The starting design is a 66-residue minibinder that lays two helices against an N-acetyltransferase from Muribaculaceae.

Target: MKPEFIKITSHESMPISILSLYLLAFPADERRPCHHLFSLIDGGEPAFDFRVIYAGGRIAGFVTTWDSGEFLYIEHFATLDHMRGNGIGGAVIERLREESDKPLLLEVELPDSGPMAVRRIDFYRRHGLEPRYSFEYMQPPYASGLNPLPMVLMTSGDIDLDSAREFLYSRVYKARG

Starting design: KNNTEPKTREELIEQIQELVKIELDRVKKRLSNAKDEETREEVIEEIIKELKLLFNIIEKKLAEFE

Backbone model:
Amino acid sequence: MKPEFIKITSHESMPISILSLYLLAFPADERRPCHHLFSLIDGGEPAFDFRVIYAGGRIAGFVTTWDSGEFLYIEHFATLDHMRGNGIGGAVIERLREESDKPLLLEVELPDSGPMAVRRIDFYRRHGLEPRYSFEYMQPPYASGLNPLPMVLMTSGDIDLDSAREFLYSRVYKARG
Amino acid sequence: KNNTEPKTREELIEQIQELVKIELDRVKKRLSNAKDEETREEVIEEIIKELKLLFNIIEKKLAEFE
């Protein structure tokens, strides 16, 4: 099944099921407040894309990305439960790898966080990303009153991880729209 | 749970109830983590902005079901 992406440029275009997925799939410390997300979407930040994923004409999930110029950062990626088991998650990652020559970058919970974290790491490894365990990384809080989180960076190629951290800290986690 | 787009006004109301519960839990967490008055005021201002935008989305989605 081949995914299709529809970029949204107004938060009002976001399907309610996708907003629900964003809120349910990501713990409070791992996502930006909705008003920051909506301002990013509405403000047209050139590096940022919010894309709804369709498969077979049905809503399948969403993915948000930041194009740094050197790599494509996958900030949030989730698929709807009824689309699980169709290979849609892998097809999305492979589509993102095919869109450009840039390596992918993402953050995952440490493997000692539990079996779900291990399964997620294994999933991304099957799609050509490797965890960079020797690079200690702390996700900054998205907003006041939220916690920083230790994370592992995963990449699909060579990325200068100090430069990547600078981009994430200065652009992604400070974005307000 | 309600991961499909609602087909009826009643289904939309159920999804809205779930969204409100999730955001209330987030509000509780942010307030409990605010250790001083300045941070607490900032968090409250952000919460108000968030709720206003959420209510605007809810109003628009409800209008789609007449």

Helix 1 of the binder runs past target I16, L19, L23 and L24 toward loops around D29 and G145. Helix 2 crosses target S144, H35 and F38 and ends near E12. All structures and outcomes here are computed predictions, not experimental measurements. Each design edits the incumbent, the best design so far, and is compared with it.

## Design 1: T39A

Problem. Binder T39, in helix 2, only grazes target S144. Is the T39A variant predicted to bind more strongly or more weakly than the starting design?

Solution. Neither; it is predicted to bind equivalently. Alanine makes no lasting target contact, and although a few contacts shift elsewhere, the threonine seems to contribute little. The starting design remains the incumbent.

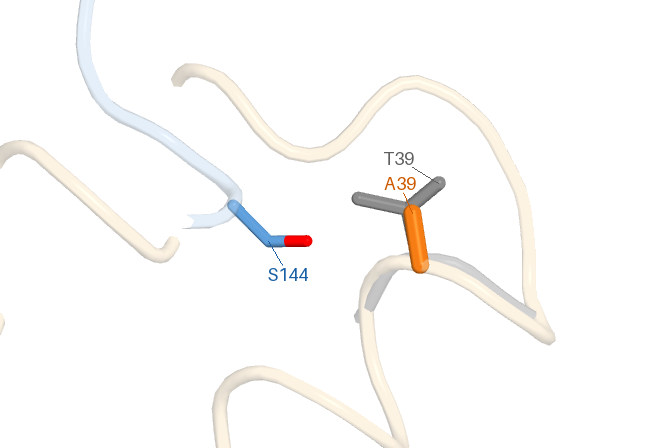
T39A beside target S144, with the old side chain gray, the new one orange and target residues blue. Throughout, dashed lines are the polar contacts of just the one model drawn; the text counts only contacts that most of the models share.

## Design 2: L19I

Problem. Binder L19, in helix 1, nestles among target I16, L19, S20 and L23. Is predicted binding worse or better with L19I?

Solution. Far better. Isoleucine touches the same residues, so the contacts do not explain the gain. Its branch nearer the backbone may fit this largely hydrophobic patch more snugly. L19I is carried forward.

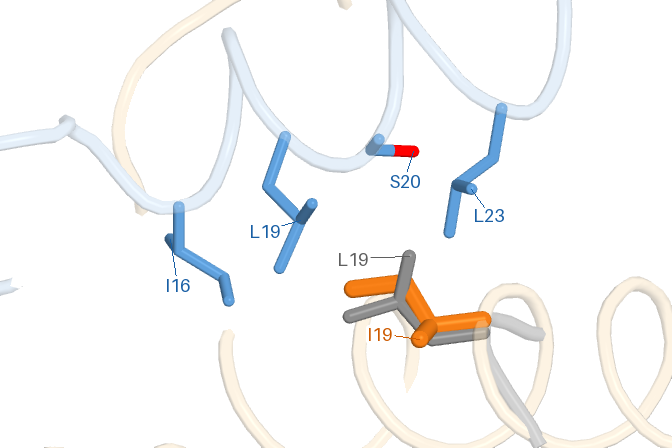
L19I with target I16, L19, S20 and L23.

## Design 3: K60L

Problem. Binder K60, late in helix 2, lies against target E12 and forms a salt bridge with it. Would K60L make a stronger or a weaker candidate for binding?

Solution. Weaker, the prediction suggests. Leucine still touches E12 but cannot pair with its negative charge, which probably accounts for the loss. K60 stays.

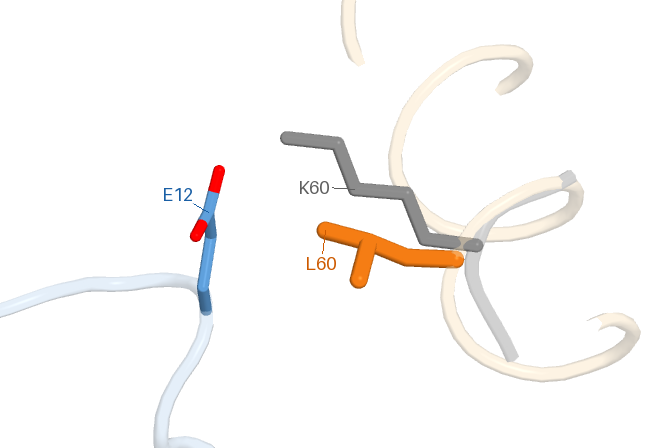
K60L with target E12.

## Design 4: I19N

Problem. Binder I19 contacts target I16, L19, S20 and L23. Is the I19N variant predicted to be the better binder?

Solution. No, it is predicted to be worse. Asparagine hydrogen-bonds to target S20 and still touches L23, but loses target I16 and L19. A polar bond apparently cannot replace the hydrophobic packing that both leucine and isoleucine provide. I19 stays.

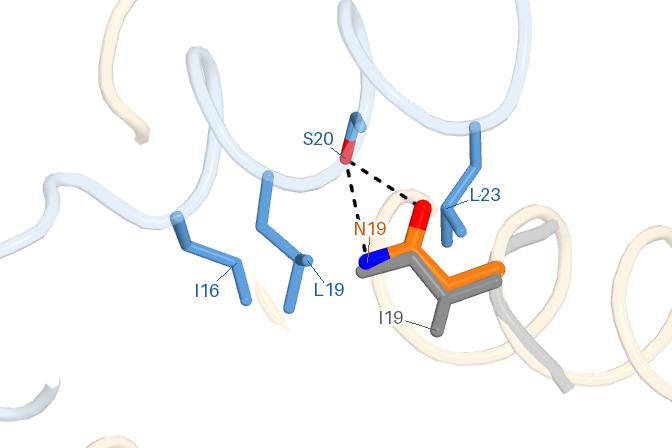
I19N with target I16, L19, S20 and L23.

## Design 5: L53W

Problem. Binder L53, in helix 2, rests on target H35 and F38. Does L53W favour or disfavour binding in the model?

Solution. It favours predicted binding. Tryptophan keeps those neighbours and reaches target H11, while binder E46 picks up a hydrogen bond to target H36. The broad indole ring plausibly covers this aromatic surface better than leucine does. L53W joins the incumbent.

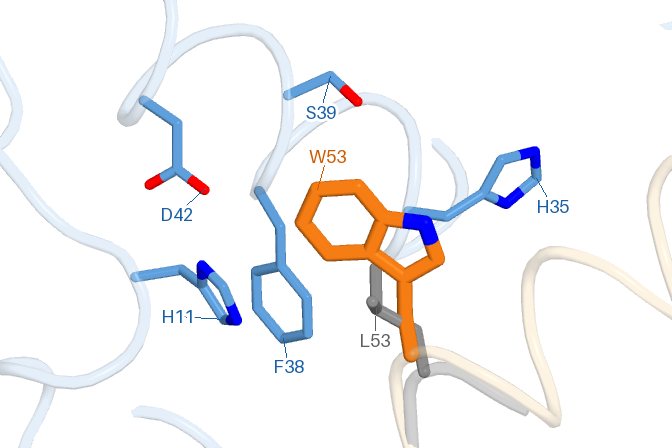
L53W with target H11, H35, F38, S39 and D42.

## Design 6: N33Y

Problem. Binder N33, in helix 1, touches target G145 and hydrogen-bonds to its backbone. Say what N33Y is expected to do to the interaction.

Solution. It loosens the predicted interaction. Tyrosine touches target G145 and N147 but gives up the backbone bond. Binder K29 and R30 also lose contact with target A28 and G145, respectively. A compact polar side chain seems to suit this loop better, and N33 stays.

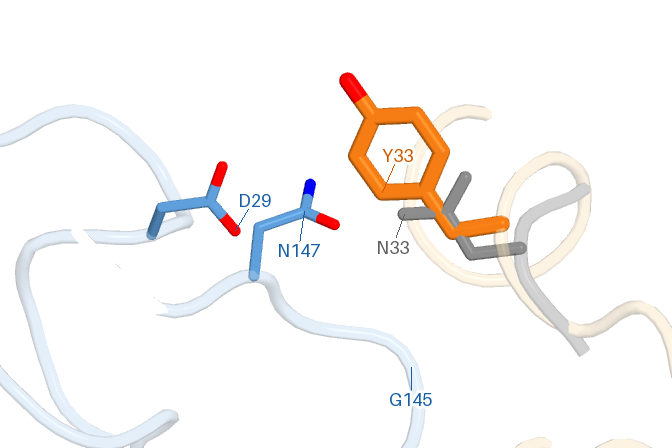
N33Y with target D29, G145 and N147.

## Design 7: K61W

Problem. In the incumbent, binder K61 of helix 2 touches target I16 and hydrogen-bonds to the backbone of M14. Which better describes the K61W variant in prediction: a stronger binder or a weaker one?

Solution. Neither; its predicted binding is equivalent. Tryptophan keeps both contacts and adds target L19. Elsewhere, binder R26 and N56 gain hydrogen bonds while E5 loses one. Extra contacts evidently need not add up to a gain. K61 stays.

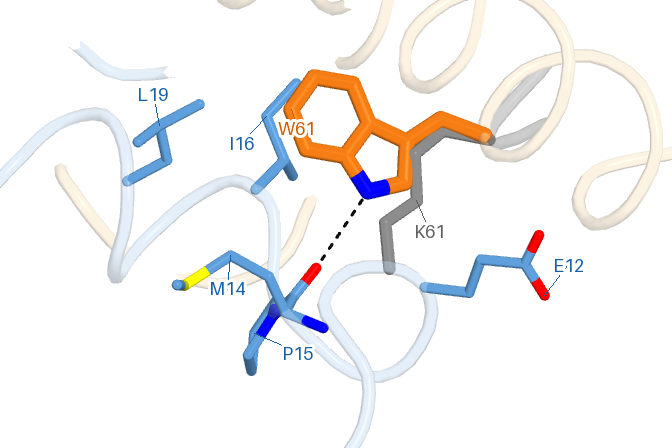
K61W with target E12, M14, P15, I16 and L19.

## Design 8: K29Y

Problem. Binder K29, in helix 1, touches target A28 and forms a salt bridge with D29. Is modelled binding worse or better with K29Y?

Solution. Better. Tyrosine lies against target A28, D29 and L146 and hydrogen-bonds to D29 and N147. Spanning the two target loops with a ring and a hydroxyl probably outweighs the lost salt bridge. K29Y is carried forward.

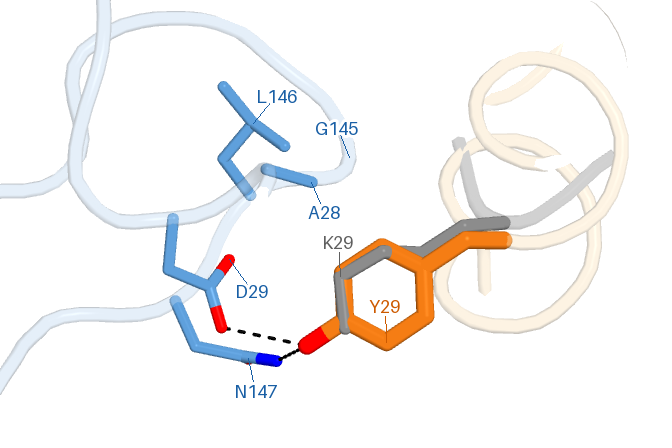
K29Y with target A28, D29, G145, L146 and N147.

## Design 9: Y29S

Problem. Binder Y29 touches target A28, D29 and L146, with hydrogen bonds to D29 and N147. Would Y29S make a stronger or a weaker candidate?

Solution. Much weaker, by prediction. Serine also has a hydroxyl, but it holds no persistent contact with the target. It is presumably too short for a gap that lysine and tyrosine can both cross. Y29 stays.

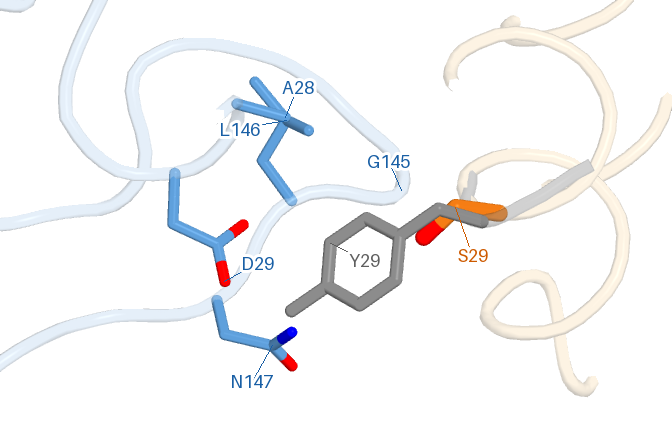
Y29S with target A28, D29, G145, L146 and N147.

## Design 10: R30Q

Problem. Binder R30, in helix 1, hydrogen-bonds to the backbone of target S144 and lies along G145 and L146. Is the R30Q variant predicted to be the better binder?

Solution. No, it is predicted to be comparable. Glutamine reproduces these contacts, which suggests that a long hydrogen-bond donor suffices and the positive charge is optional. R30 stays.

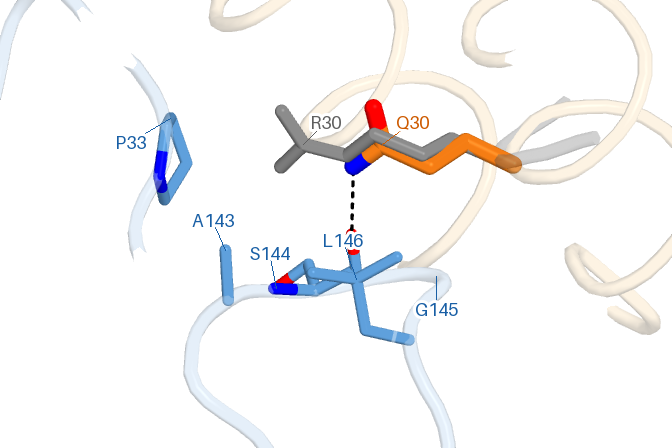
R30Q with target P33, A143, S144, G145 and L146.

## Design 11: E50H

Problem. Binder E50, in helix 2, touches target P33 and C34 and hydrogen-bonds to the backbone of C34 and H35, as well as to the H35 side chain. Comment on whether E50H favours or disfavours predicted binding.

Solution. It disfavours predicted binding. Histidine touches C34 and H35 but forms none of those bonds. A carboxylate is well suited to accepting hydrogen bonds from backbone NH groups at the start of a helix, a role the ring probably cannot fill here. E50 stays.

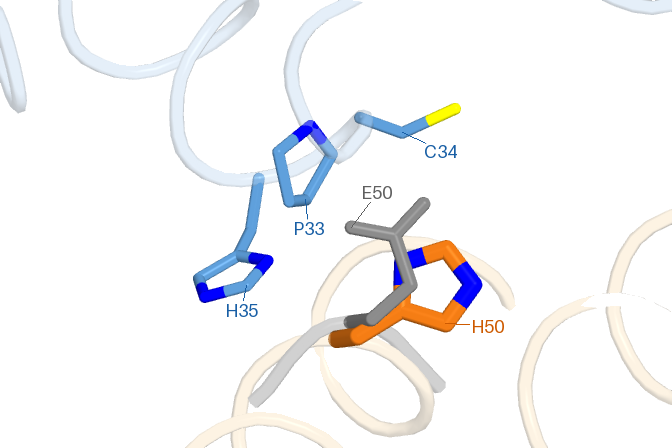
E50H with target P33, C34 and H35.

## Design 12: V43I

Problem. Binder V43, in helix 2, rests against target S144. Say what V43I does to the modelled interaction.

Solution. Nothing notable; the predicted interaction holds. Isoleucine also touches only S144, so its extra carbon seems to find nothing new to cover. Binder E46 loses its hydrogen bond to target H36 at no evident cost. V43 stays.

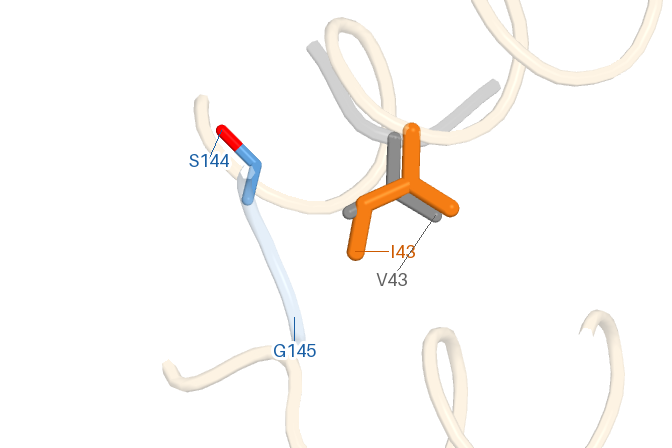
V43I with target S144 and G145.

## Design 13: I57Y

Problem. Binder I57, in helix 2, contacts target H11 and F38. Is the I57Y variant expected to be a stronger or a weaker binder than the incumbent?

Solution. A stronger binder, in prediction. Tyrosine keeps both neighbours, extends to target I16 and L19, and hydrogen-bonds to the backbone of M14 and I16. Its ring likely fills hydrophobic space while its hydroxyl satisfies the backbone. The gain comes even though binder E50 loses its P33 contact and its hydrogen bonds to H35, keeping the bond to C34. I57Y joins the incumbent.

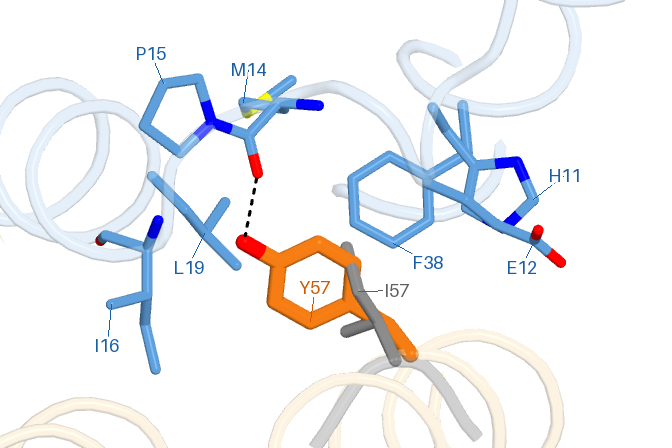
I57Y with target H11, E12, M14, P15, I16, L19 and F38.

## Design 14: E5L

Problem. Binder E5, in the N-terminal loop, touches target P15 and hydrogen-bonds to the backbone of I16 and S17 and to the S17 side chain. Is predicted binding worse or better with E5L?

Solution. Neither; it is essentially unchanged. Leucine keeps only the P15 contact, while binder Q15 gains a hydrogen bond to target S17. That bond may compensate, or bonds from a potentially mobile tail may be worth little. E5 stays.

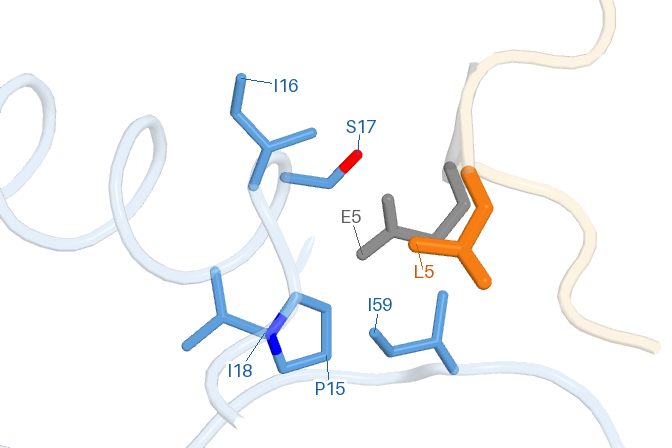
E5L with target P15, I16, S17, I18 and I59.

## Design 15: R26K

Problem. Binder R26, in helix 1, touches target A28, R31 and P33 and hydrogen-bonds to the backbone of A28 and R31, close to the positive charge of R31. Would R26K make a stronger or a weaker candidate?

Solution. Neither; it seems equivalent in prediction. Lysine keeps the A28 contact and stays near the like charge, but loses the rest. The contacts do not explain why this costs so little. R26 stays.

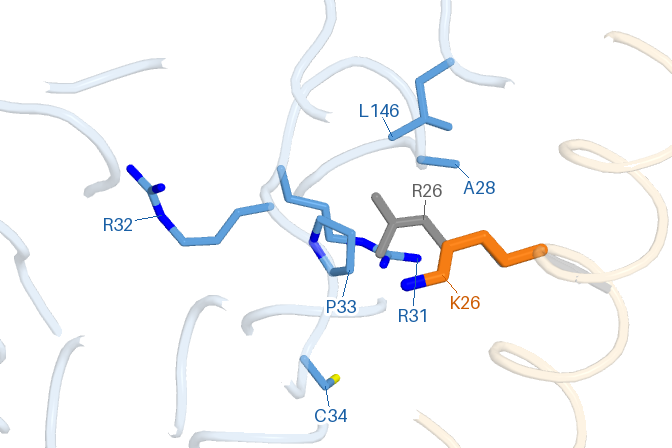
R26K with target A28, R31, R32, P33, C34 and L146.

## The resulting design

The best design overall carries L19I/K29Y/L53W/I57Y. It is predicted to bind far better than the starting design, and its interface is modelled with confidence.

Final design: KNNTEPKTREELIEQIQEIVKIELDRVKYRLSNAKDEETREEVIEEIIKELKWLFNYIEKKLAEFE

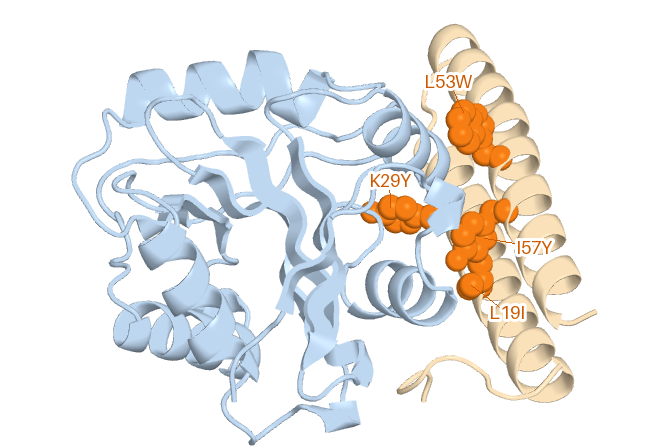
The final complex, with the target pale blue, the binder pale orange and the side chains that differ from the start as orange spheres.

## What this target wants

The predictions favour hydrophobic and aromatic side chains at the heart of the interface. Binder position 19 does best with isoleucine against target I16, L19 and L23. Position 53 favours tryptophan over target H11, H35 and F38. Tyrosine suits positions 29 and 57, where it both packs and hydrogen-bonds: the first between target D29 and N147, the second beside the backbone of M14 and I16.

Around these, the predictions favour keeping asparagine at binder position 33 for the target G145 backbone, glutamate at 50 for the C34 backbone, and lysine at 60 opposite E12. Positions 5, 26, 30, 39, 43 and 61 each tolerate the one alternative tried, without gain.

The choices to avoid, by the same predictions, are a polar residue like asparagine at 19, a short side chain at 29, and replacements at 33, 50 or 60 that trade a hydrogen bond or salt bridge for contact alone.